# Fitting a minibinder to an ERCC4 domain protein

A loop phenylalanine, with arginines close by, is the most distinctive residue of this site on the ERCC4 domain protein from Lunatimonas. Our binder is a helical miniprotein of 93 residues.

Target: MENAVQITCDYRERPSGIPELLREKGCVVDTVRLFAGDYLVNQLLLVERKTAVDFTQSLVSHRLFNQCALLAKSRFRPVMILEGNPFQLPGKLSTEAIQGAIISVCTAWHIPVIRTDGPAHTVAMLYIIGKQQLASRPYSARLGRKPRRPIRQKAQFLQGLPDVGPVLAERLLEHFGCLSRVLLADQAALQDVPGLGAKKAIGIKRFLEDGIG

Starting binder: SDEEDEKLLDELMDIFKGIVENYDDEKKSDEYIKKFADAVKNKGANDKVARLFVKSIATASSRDIIKLFIKMIKNMKDEEYKQKFLDQLDEVL

Predicted complex (target, then binder):
Amino acid sequence: MENAVQITCDYRERPSGIPELLREKGCVVDTVRLFAGDYLVNQLLLVERKTAVDFTQSLVSHRLFNQCALLAKSRFRPVMILEGNPFQLPGKLSTEAIQGAIISVCTAWHIPVIRTDGPAHTVAMLYIIGKQQLASRPYSARLGRKPRRPIRQKAQFLQGLPDVGPVLAERLLEHFGCLSRVLLADQAALQDVPGLGAKKAIGIKRFLEDGIG
Amino acid sequence: SDEEDEKLLDELMDIFKGIVENYDDEKKSDEYIKKFADAVKNKGANDKVARLFVKSIATASSRDIIKLFIKMIKNMKDEEYKQKFLDQLDEVL
């Protein structure tokens, strides 16, 4: 009994045909809107797919490194698949400019670049990545997704607030019951939470209320 | 329709990326926050669009992105839409 590779695809990838080819290989494909990247393999590796044309256009338009910055802000490890040969496109960019961009993606942004020849090769590569990840995972993870524990995910979200660690996040949830009540609480209510003094309560409220800036 | 929902979701995601790219520039980030709120209100983001947007940001983003996301929601002037996004946050997580 084998676990299937799980791949979350950005719905903007439908025209590539890759999501359907992944399904044909036996992957479980979920299609959503991703904040960054095009594919998330087994909830571990975030893949940005750049065709050779897309890569050179992003470089010419000065958007490539903004895209790298967004990938770096994901909690998942990023990789870029460069699909096709950017060195054989009709020449708006020198070889040195393309080489320099790939080096910067790899070395300045720490995003590995993997070359593929086209969509079918990209499908094969995504599948191999997925199978390798499943082979290295603990047994319980390979049997599929564990039931969600909503309180833990909510506690992880609250750790995005200033000076809120795991313990304080749990106390906030126990006291208020849900995320929306925490986010709407006034300073006095926040200070009712054990371990949450005036300094932290002021910091949280400033963060939540100074947003117009 | 699903096509209309995806178009609005794409627009909201692009605006939020503008906030992320310009967070150091208070004037520009405030302009993007207002643009987000206006798009939500004028185009009428339904519960599905709000859920999909919240899920995309809340489950996959770094702590810094989550901070910007929270601030954006809190600064929405329309209390009905602000509450809609907060309710979806509880449901998604």
């Amino acid at each position: 009994m084998e676990n299937a590779v799980q791949i979350t695809c950005d719905y903007r990838e439908r025209p590539s045909g890759i999501p359907e080819l992944l399904r044909e290989k036996g992957c479980v494909v979920d299609t959503v809107r991703l904040f960054a990247g095009d594919y998330l393999v087994n909830q571990l590796l975030l893949v940005e797919r750049k065709t050779a044309v897309d890569f050179t256009q992003s470089l010419v338009s000065h958007r490539l490194f903004n895209q790298c910055a967004l990938l770096a802000k994901s909690r998942f490890r990023p990789v870029m698949i460069l699909e096709g040969n950017p060195f054989q496109l009709p020449g708006k960019l020198s070889t040195e400019a393309i080489q320099g961009a790939i080096i910067s993606v790899c070395t300045a942004w720490h995003i590995p670049v993997i070359r593929t020849d086209g969509p079918a090769h990209t499908v094969a590569m995504l599948y191999i990545i997925g199978k390798q990840q499943l082979a290295s995972r603990p047994y319980s993870a390979r049997l599929g997704r564990k039931p969600r524990r909503p309180i833990r995910q909510k506690a992880q979200f609250l750790q995005g607030l200033p000076d809120v660690g795991p313990v304080l996040a749990e106390r906030l949830l126990e006291h208020f019951g849900c995320l929306s009540r925490v986010l709407l609480a006034d300073q006095a209510a926040l200070q009712d939470v054990p371990g949450l003094g005036a300094k932290k309560a002021i910091g949280i409220k400033r963060f939540l209320e100074d947003g117009i800036g | 329709s699903d096509e209309e929902d995806e178009k609005l979701l794409d627009e909201l995601m692009d605006i939020f990326k503008g906030i992320v790219e310009n967070y150091d520039d208070e004037k520009k980030s405030d302009e993007y926050i207002k643009k987000f709120a206006d798009a939500v209100k004028n185009k009428g983001a339904n519960d599905k669009v709000a859920r999909l947007f919240v899920k995309s940001i809340a489950t996959a983003s770094s702590r810094d992105i989550i901070k910007l996301f929270i601030k954006m929601i809190k600064n929405m002037k329309d209390e009905e839409y602000k509450q809609k996004f907060l309710d979806q946050l509880d449901e998604v997580l």

That phenylalanine is the target's F35. Binder helix 1 runs across it and past target Y11, R12 and R33, while helices 4 and 5 cover a hydrophobic patch around target F157. Each variant is built on the best design so far, the parent. However plausible they look, the structures and binding effects are all computed, not measured.

## N75L

Binder N75, in helix 4, rests against target G211 and I212 and hydrogen-bonds to the I212 backbone. The bottom line on N75L is poorer predicted binding. Leucine cannot make that bond and finds no lasting contact in this parent, which may explain the loss.

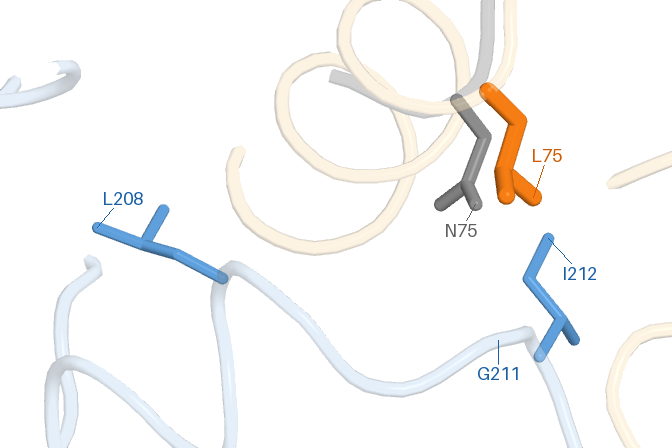
N75L near target L208, G211 and I212, with the old side chain gray, the new one orange and target residues blue. The close-ups each come from a single predicted structure, whose polar contacts are dashed; only those that persist from model to model count as bonds in the text.

## I66K + I70Q + L89E

These binder residues, in helices 4 and 5, all touch target F157. I70 also reaches target L183 and L208, and L89 reaches L179. The computed verdict is that binding holds steady. Yet the pose shifts and none of the polar replacements keeps a stable contact, so the contacts don't explain this tolerance.

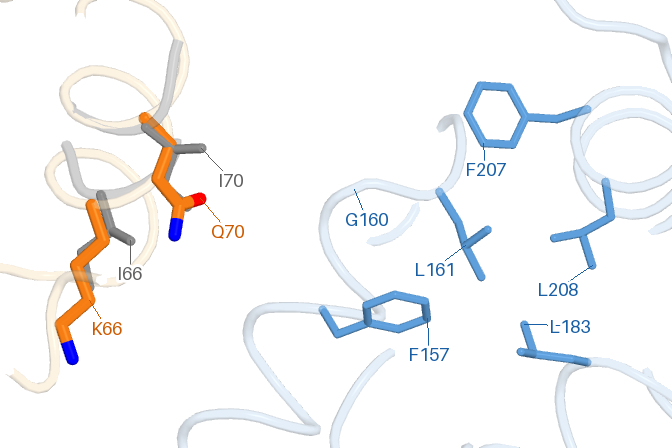
I70Q and I66K with target F157, G160, L161, L183, F207 and L208.

## S61G

S61, in a binder loop, only grazes target F35, K73 and R75. Predicted affinity seems about the same as the parent's. Glycine still brushes K73 and R75, so the serine probably adds little here.

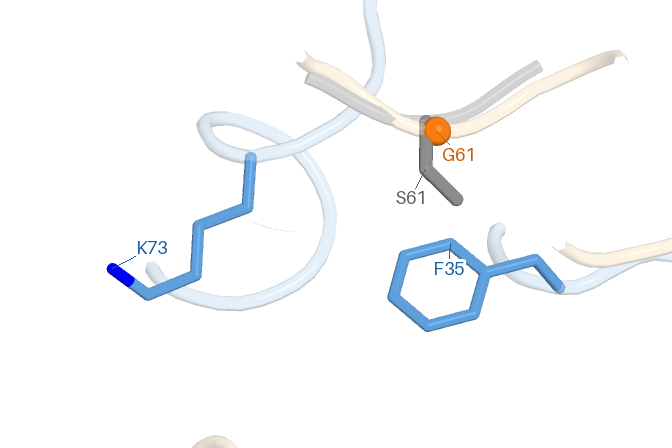
S61G with target F35 and K73.

## D14E

Binder D14, in helix 1, forms a salt bridge with target R12. In this variant, modelled recognition of the target is essentially intact. The longer glutamate pairs with target R33 instead, apparently an even trade.

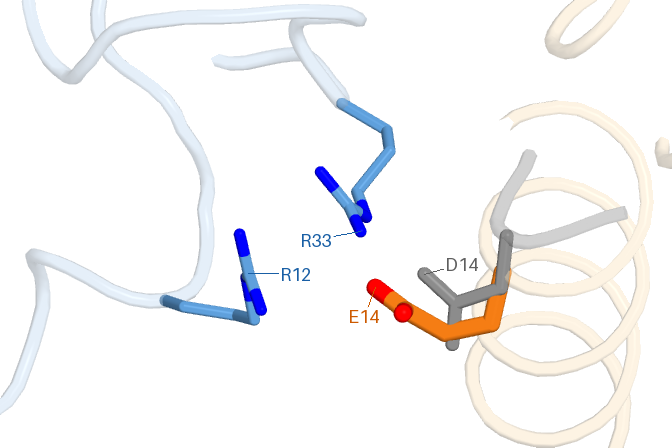
D14E with target R12 and R33.

## Q83A

Binder Q83, in helix 5, hardly reaches target L184. The upshot is little change in predicted binding. Alanine gives up that marginal contact, which presumably matters little.

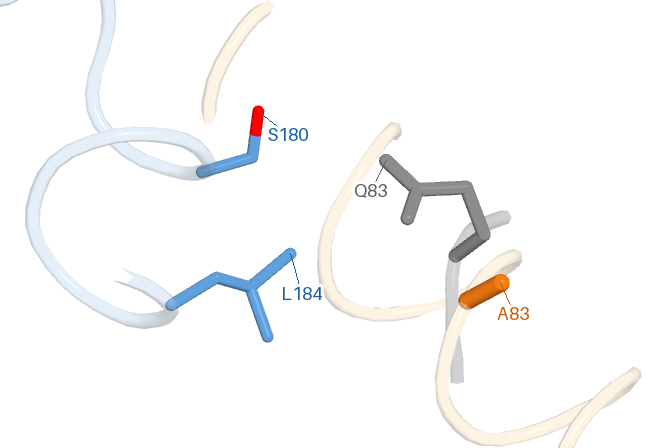
Q83A with target S180 and L184.

## D14N + I65K + L86F

In the parent, D14 pairs with target R12, I65 in helix 4 lies against target F35 and K73, and L86 in helix 5 meets target L184. The verdict is that predicted binding worsens.

N14 hydrogen-bonds to target R33, and F86 covers target S180 and L184. K65 touches target F157 but sits near positive R75, and helix 1 loses contacts with target Y11. Repulsion is a plausible cause, though no swap is isolated.

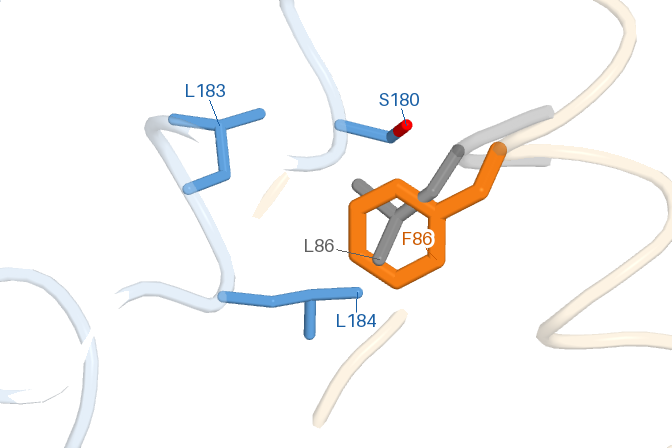
L86F with target S180, L183 and L184.

## E6M + I66M + L86H

Binder E6, in helix 1, leans on target Y11, bonds to it through the backbone, and forms a salt bridge with target R14. I66 touches target F157, and L86 target L184. Affinity is predicted to fall below the parent's.

The methionines stay against Y11 and F157, but E6's polar bonds disappear and H86 only skims target S180 and L183. Either loss could contribute.

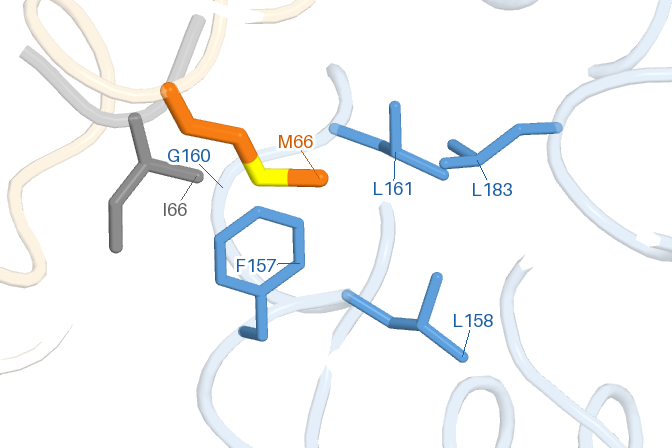
I66M with target F157, L158, G160, L161 and L183.

## E6Q

This swap neutralizes binder E6, the partner of target Y11 and R14, while keeping its size. Modelled recognition is poorer. Glutamine still touches and hydrogen-bonds to Y11, but the R14 salt bridge goes, as does binder L9's contact with Y11. The negative charge seems to matter, consistent with the variant containing E6M.

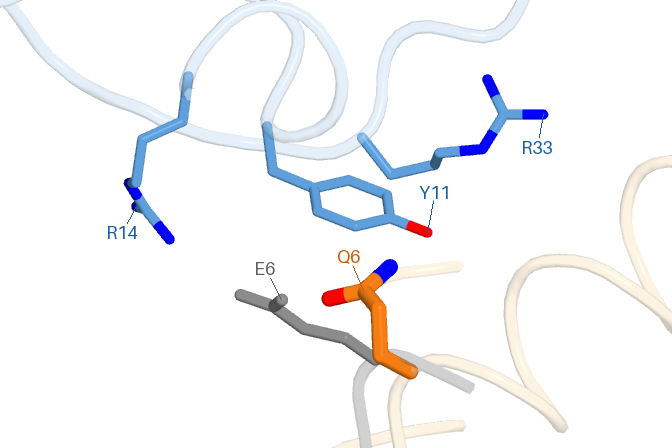
E6Q with target Y11, R14 and R33.

## L93F

The binder's terminal L93 nestles among target Q153, K154, F157 and L179. On balance, predicted binding is about unchanged. Phenylalanine keeps only F157 and L179, suggesting that either hydrophobic side chain serves.

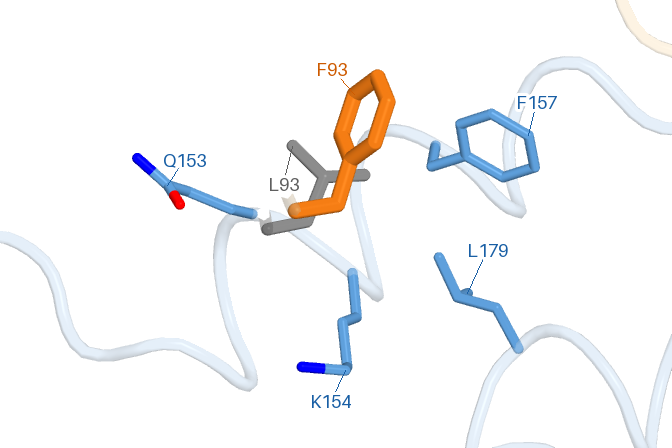
L93F with target Q153, K154, F157 and L179.

## I57V + S62K + D90A

Binder I57, in helix 3, touches target F35, and loop residue S62 hydrogen-bonds to the target's K73 backbone. D90, in helix 5, lies by target C178 and hydrogen-bonds to L179 and S180. The computed verdict is weaker binding.

The pose shifts: V57 loses F35, K62 moves to target Q156 and F157, and A90 scarcely meets target K154 and L179. Aspartate suits the exposed backbone at a helix start, so losing D90 may be costly, but the swaps cannot be separated.

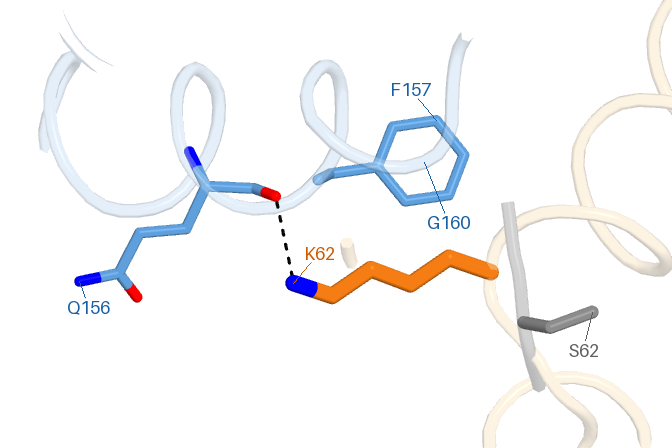
S62K with target Q156, F157 and G160, the old binder laid onto the new pose.

## D10E + T59S + D90Y

Binder D10, in helix 1, hydrogen-bonds to target Y11 and forms salt bridges with R12 and R33. The backbone of T59, in helix 3, bonds to target R75, and D90 holds target L179 and S180. Predicted affinity is far lower than the parent's.

The binder cannot be placed reliably, so there are no new contacts to read. Both variants replacing D90 fare badly, which is suggestive without proving its role.

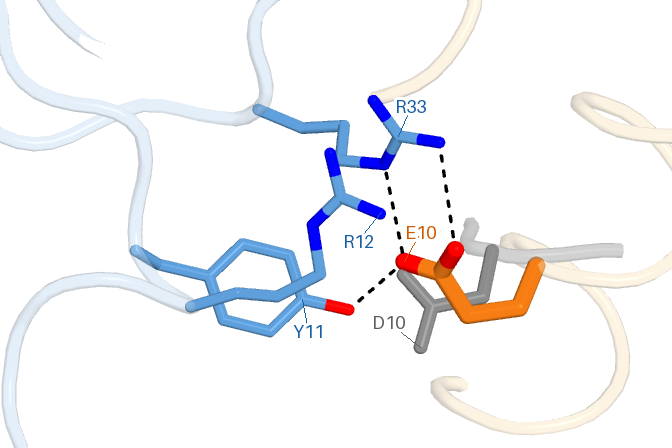
D10E with target Y11, R12 and R33.

## K17Y

The parent is still the starting design. Its K17, in helix 1, touches target F35 and L70, bonds to the F35 backbone and lies near positive R33. With tyrosine, modelled recognition is better, and this variant becomes the parent.

Y17 keeps the F35 and L70 interactions and hydrogen-bonds to R33. The gain probably comes from turning a repulsive neighbour into a partner.

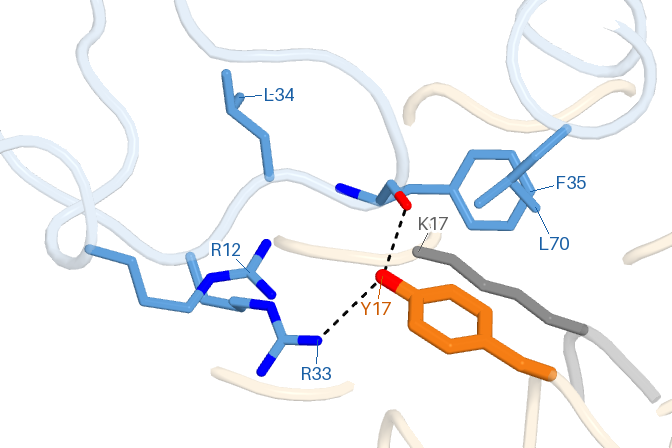
K17Y with target R12, R33, L34, F35 and L70.

## S61G on the K17Y parent

In this parent, binder S61 makes a backbone-to-backbone hydrogen bond with target K73. The bottom line is improved predicted binding, and S61G is carried forward.

Glycine itself only brushes target R75, but binder T59 gains contacts with target L34 and the F35 backbone, and binder Y23 reaches target I212. A more flexible loop may help its neighbours settle. The same swap is neutral in the starting design, so the benefit appears to depend on Y17.

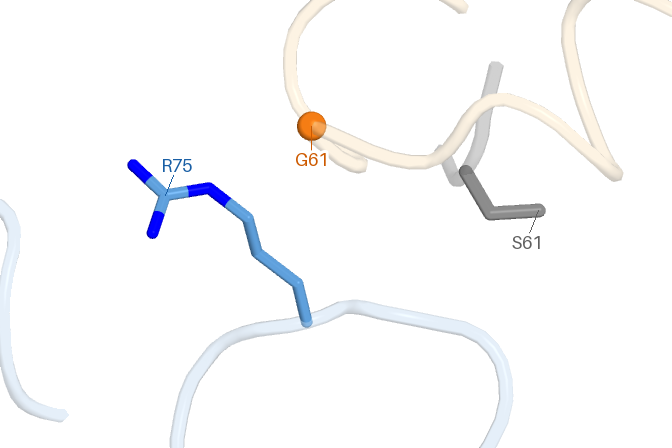
S61G with target R75, the old binder laid onto the new pose.

## D2E + V54I + N75L

Binder D2, V54 and N75, in helices 1, 3 and 4, have no persistent target contact in this parent. The verdict is roughly steady predicted binding, so the parent stays.

E2 pairs with target R14, L75 meets target G211 and I212, and I54 makes no lasting contact. Binder Y23 and L68 lose I212, perhaps offsetting the gains.

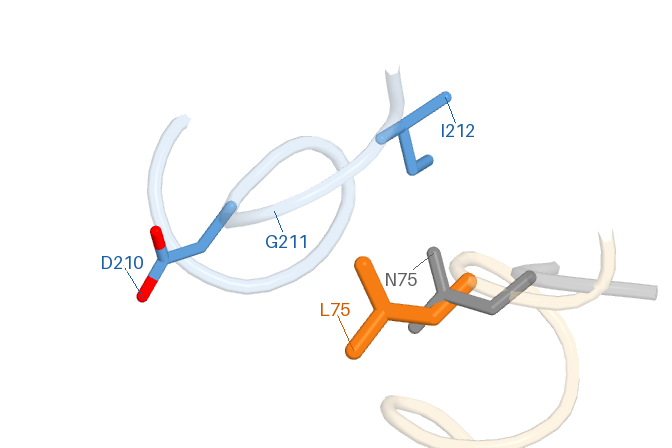
N75L with target D210, G211 and I212.

## L52G + K74M + N75L

Binder L52, in helix 3, and N75 have no firm hold on the target, while K74, in helix 4, sits near target K205. Predicted affinity is higher than the parent's, and all three swaps are kept.

M74 lies against target L183 and L208, L75 touches target G211, and G52 stays off the interface. Trading charge repulsion for hydrophobic contact at 74 is an attractive explanation, particularly as earlier N75L variants bring no gain, but K74M is never tested alone.

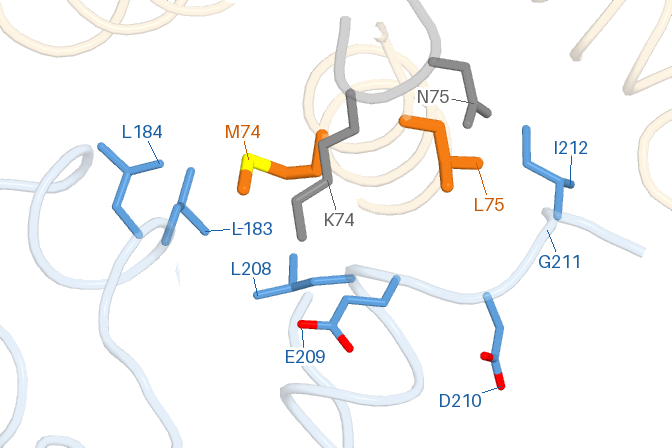
K74M and N75L with target L183, L184, L208, E209, D210, G211 and I212.

## M13A

Binder M13, in helix 1, lies across target R33 and F35. Modelled recognition is poorer with alanine, so methionine stays. A13 hardly reaches R33 and loses F35, probably leaving a gap beside the ring.

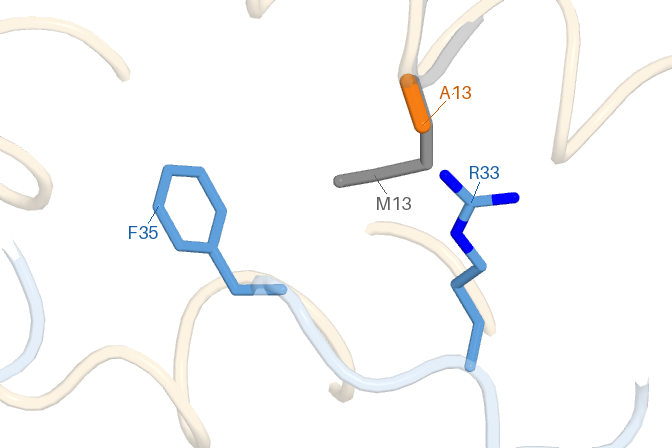
M13A with target R33 and F35.

## The resulting design and what the target wants

The best design overall is K17Y + L52G + S61G + K74M + N75L. Its predicted binding is far better than the starting binder's, and its interface is modelled with confidence.

Final binder: SDEEDEKLLDELMDIFYGIVENYDDEKKSDEYIKKFADAVKNKGANDKVARGFVKSIATAGSRDIIKLFIKMIMLMKDEEYKQKFLDQLDEVL

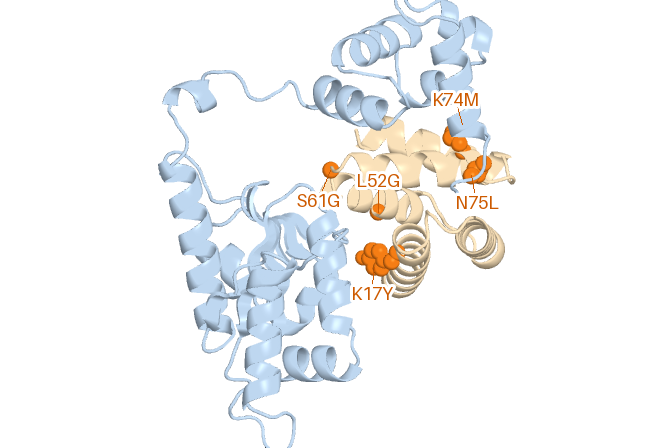
The whole final complex, target pale blue and binder pale orange, with side chains that differ from the start as orange spheres.

Around target F35, the predictions favor a long hydrophobic side chain at binder position 13 and a tyrosine at 17 that can also hydrogen-bond to target R33. With that tyrosine present, they prefer glycine at 61. They favor an acid at 6, facing target R14. Aspartates at 10, facing target Y11 and R33, and at 90, facing target L179 and S180, also look worth keeping, though that evidence comes from combined swaps.

On the target's F157, L179, L183, L184 and L208 patch, the favored design presents hydrophobic side chains at binder positions 66, 69, 70, 74, 86, 89 and 93, although one variant tolerates polar residues at 66, 70 and 89 in a shifted pose. The predictions argue against trimming binder position 13, neutralizing 6 and, with less certainty, placing lysines beside the target's R33, R75 or K205.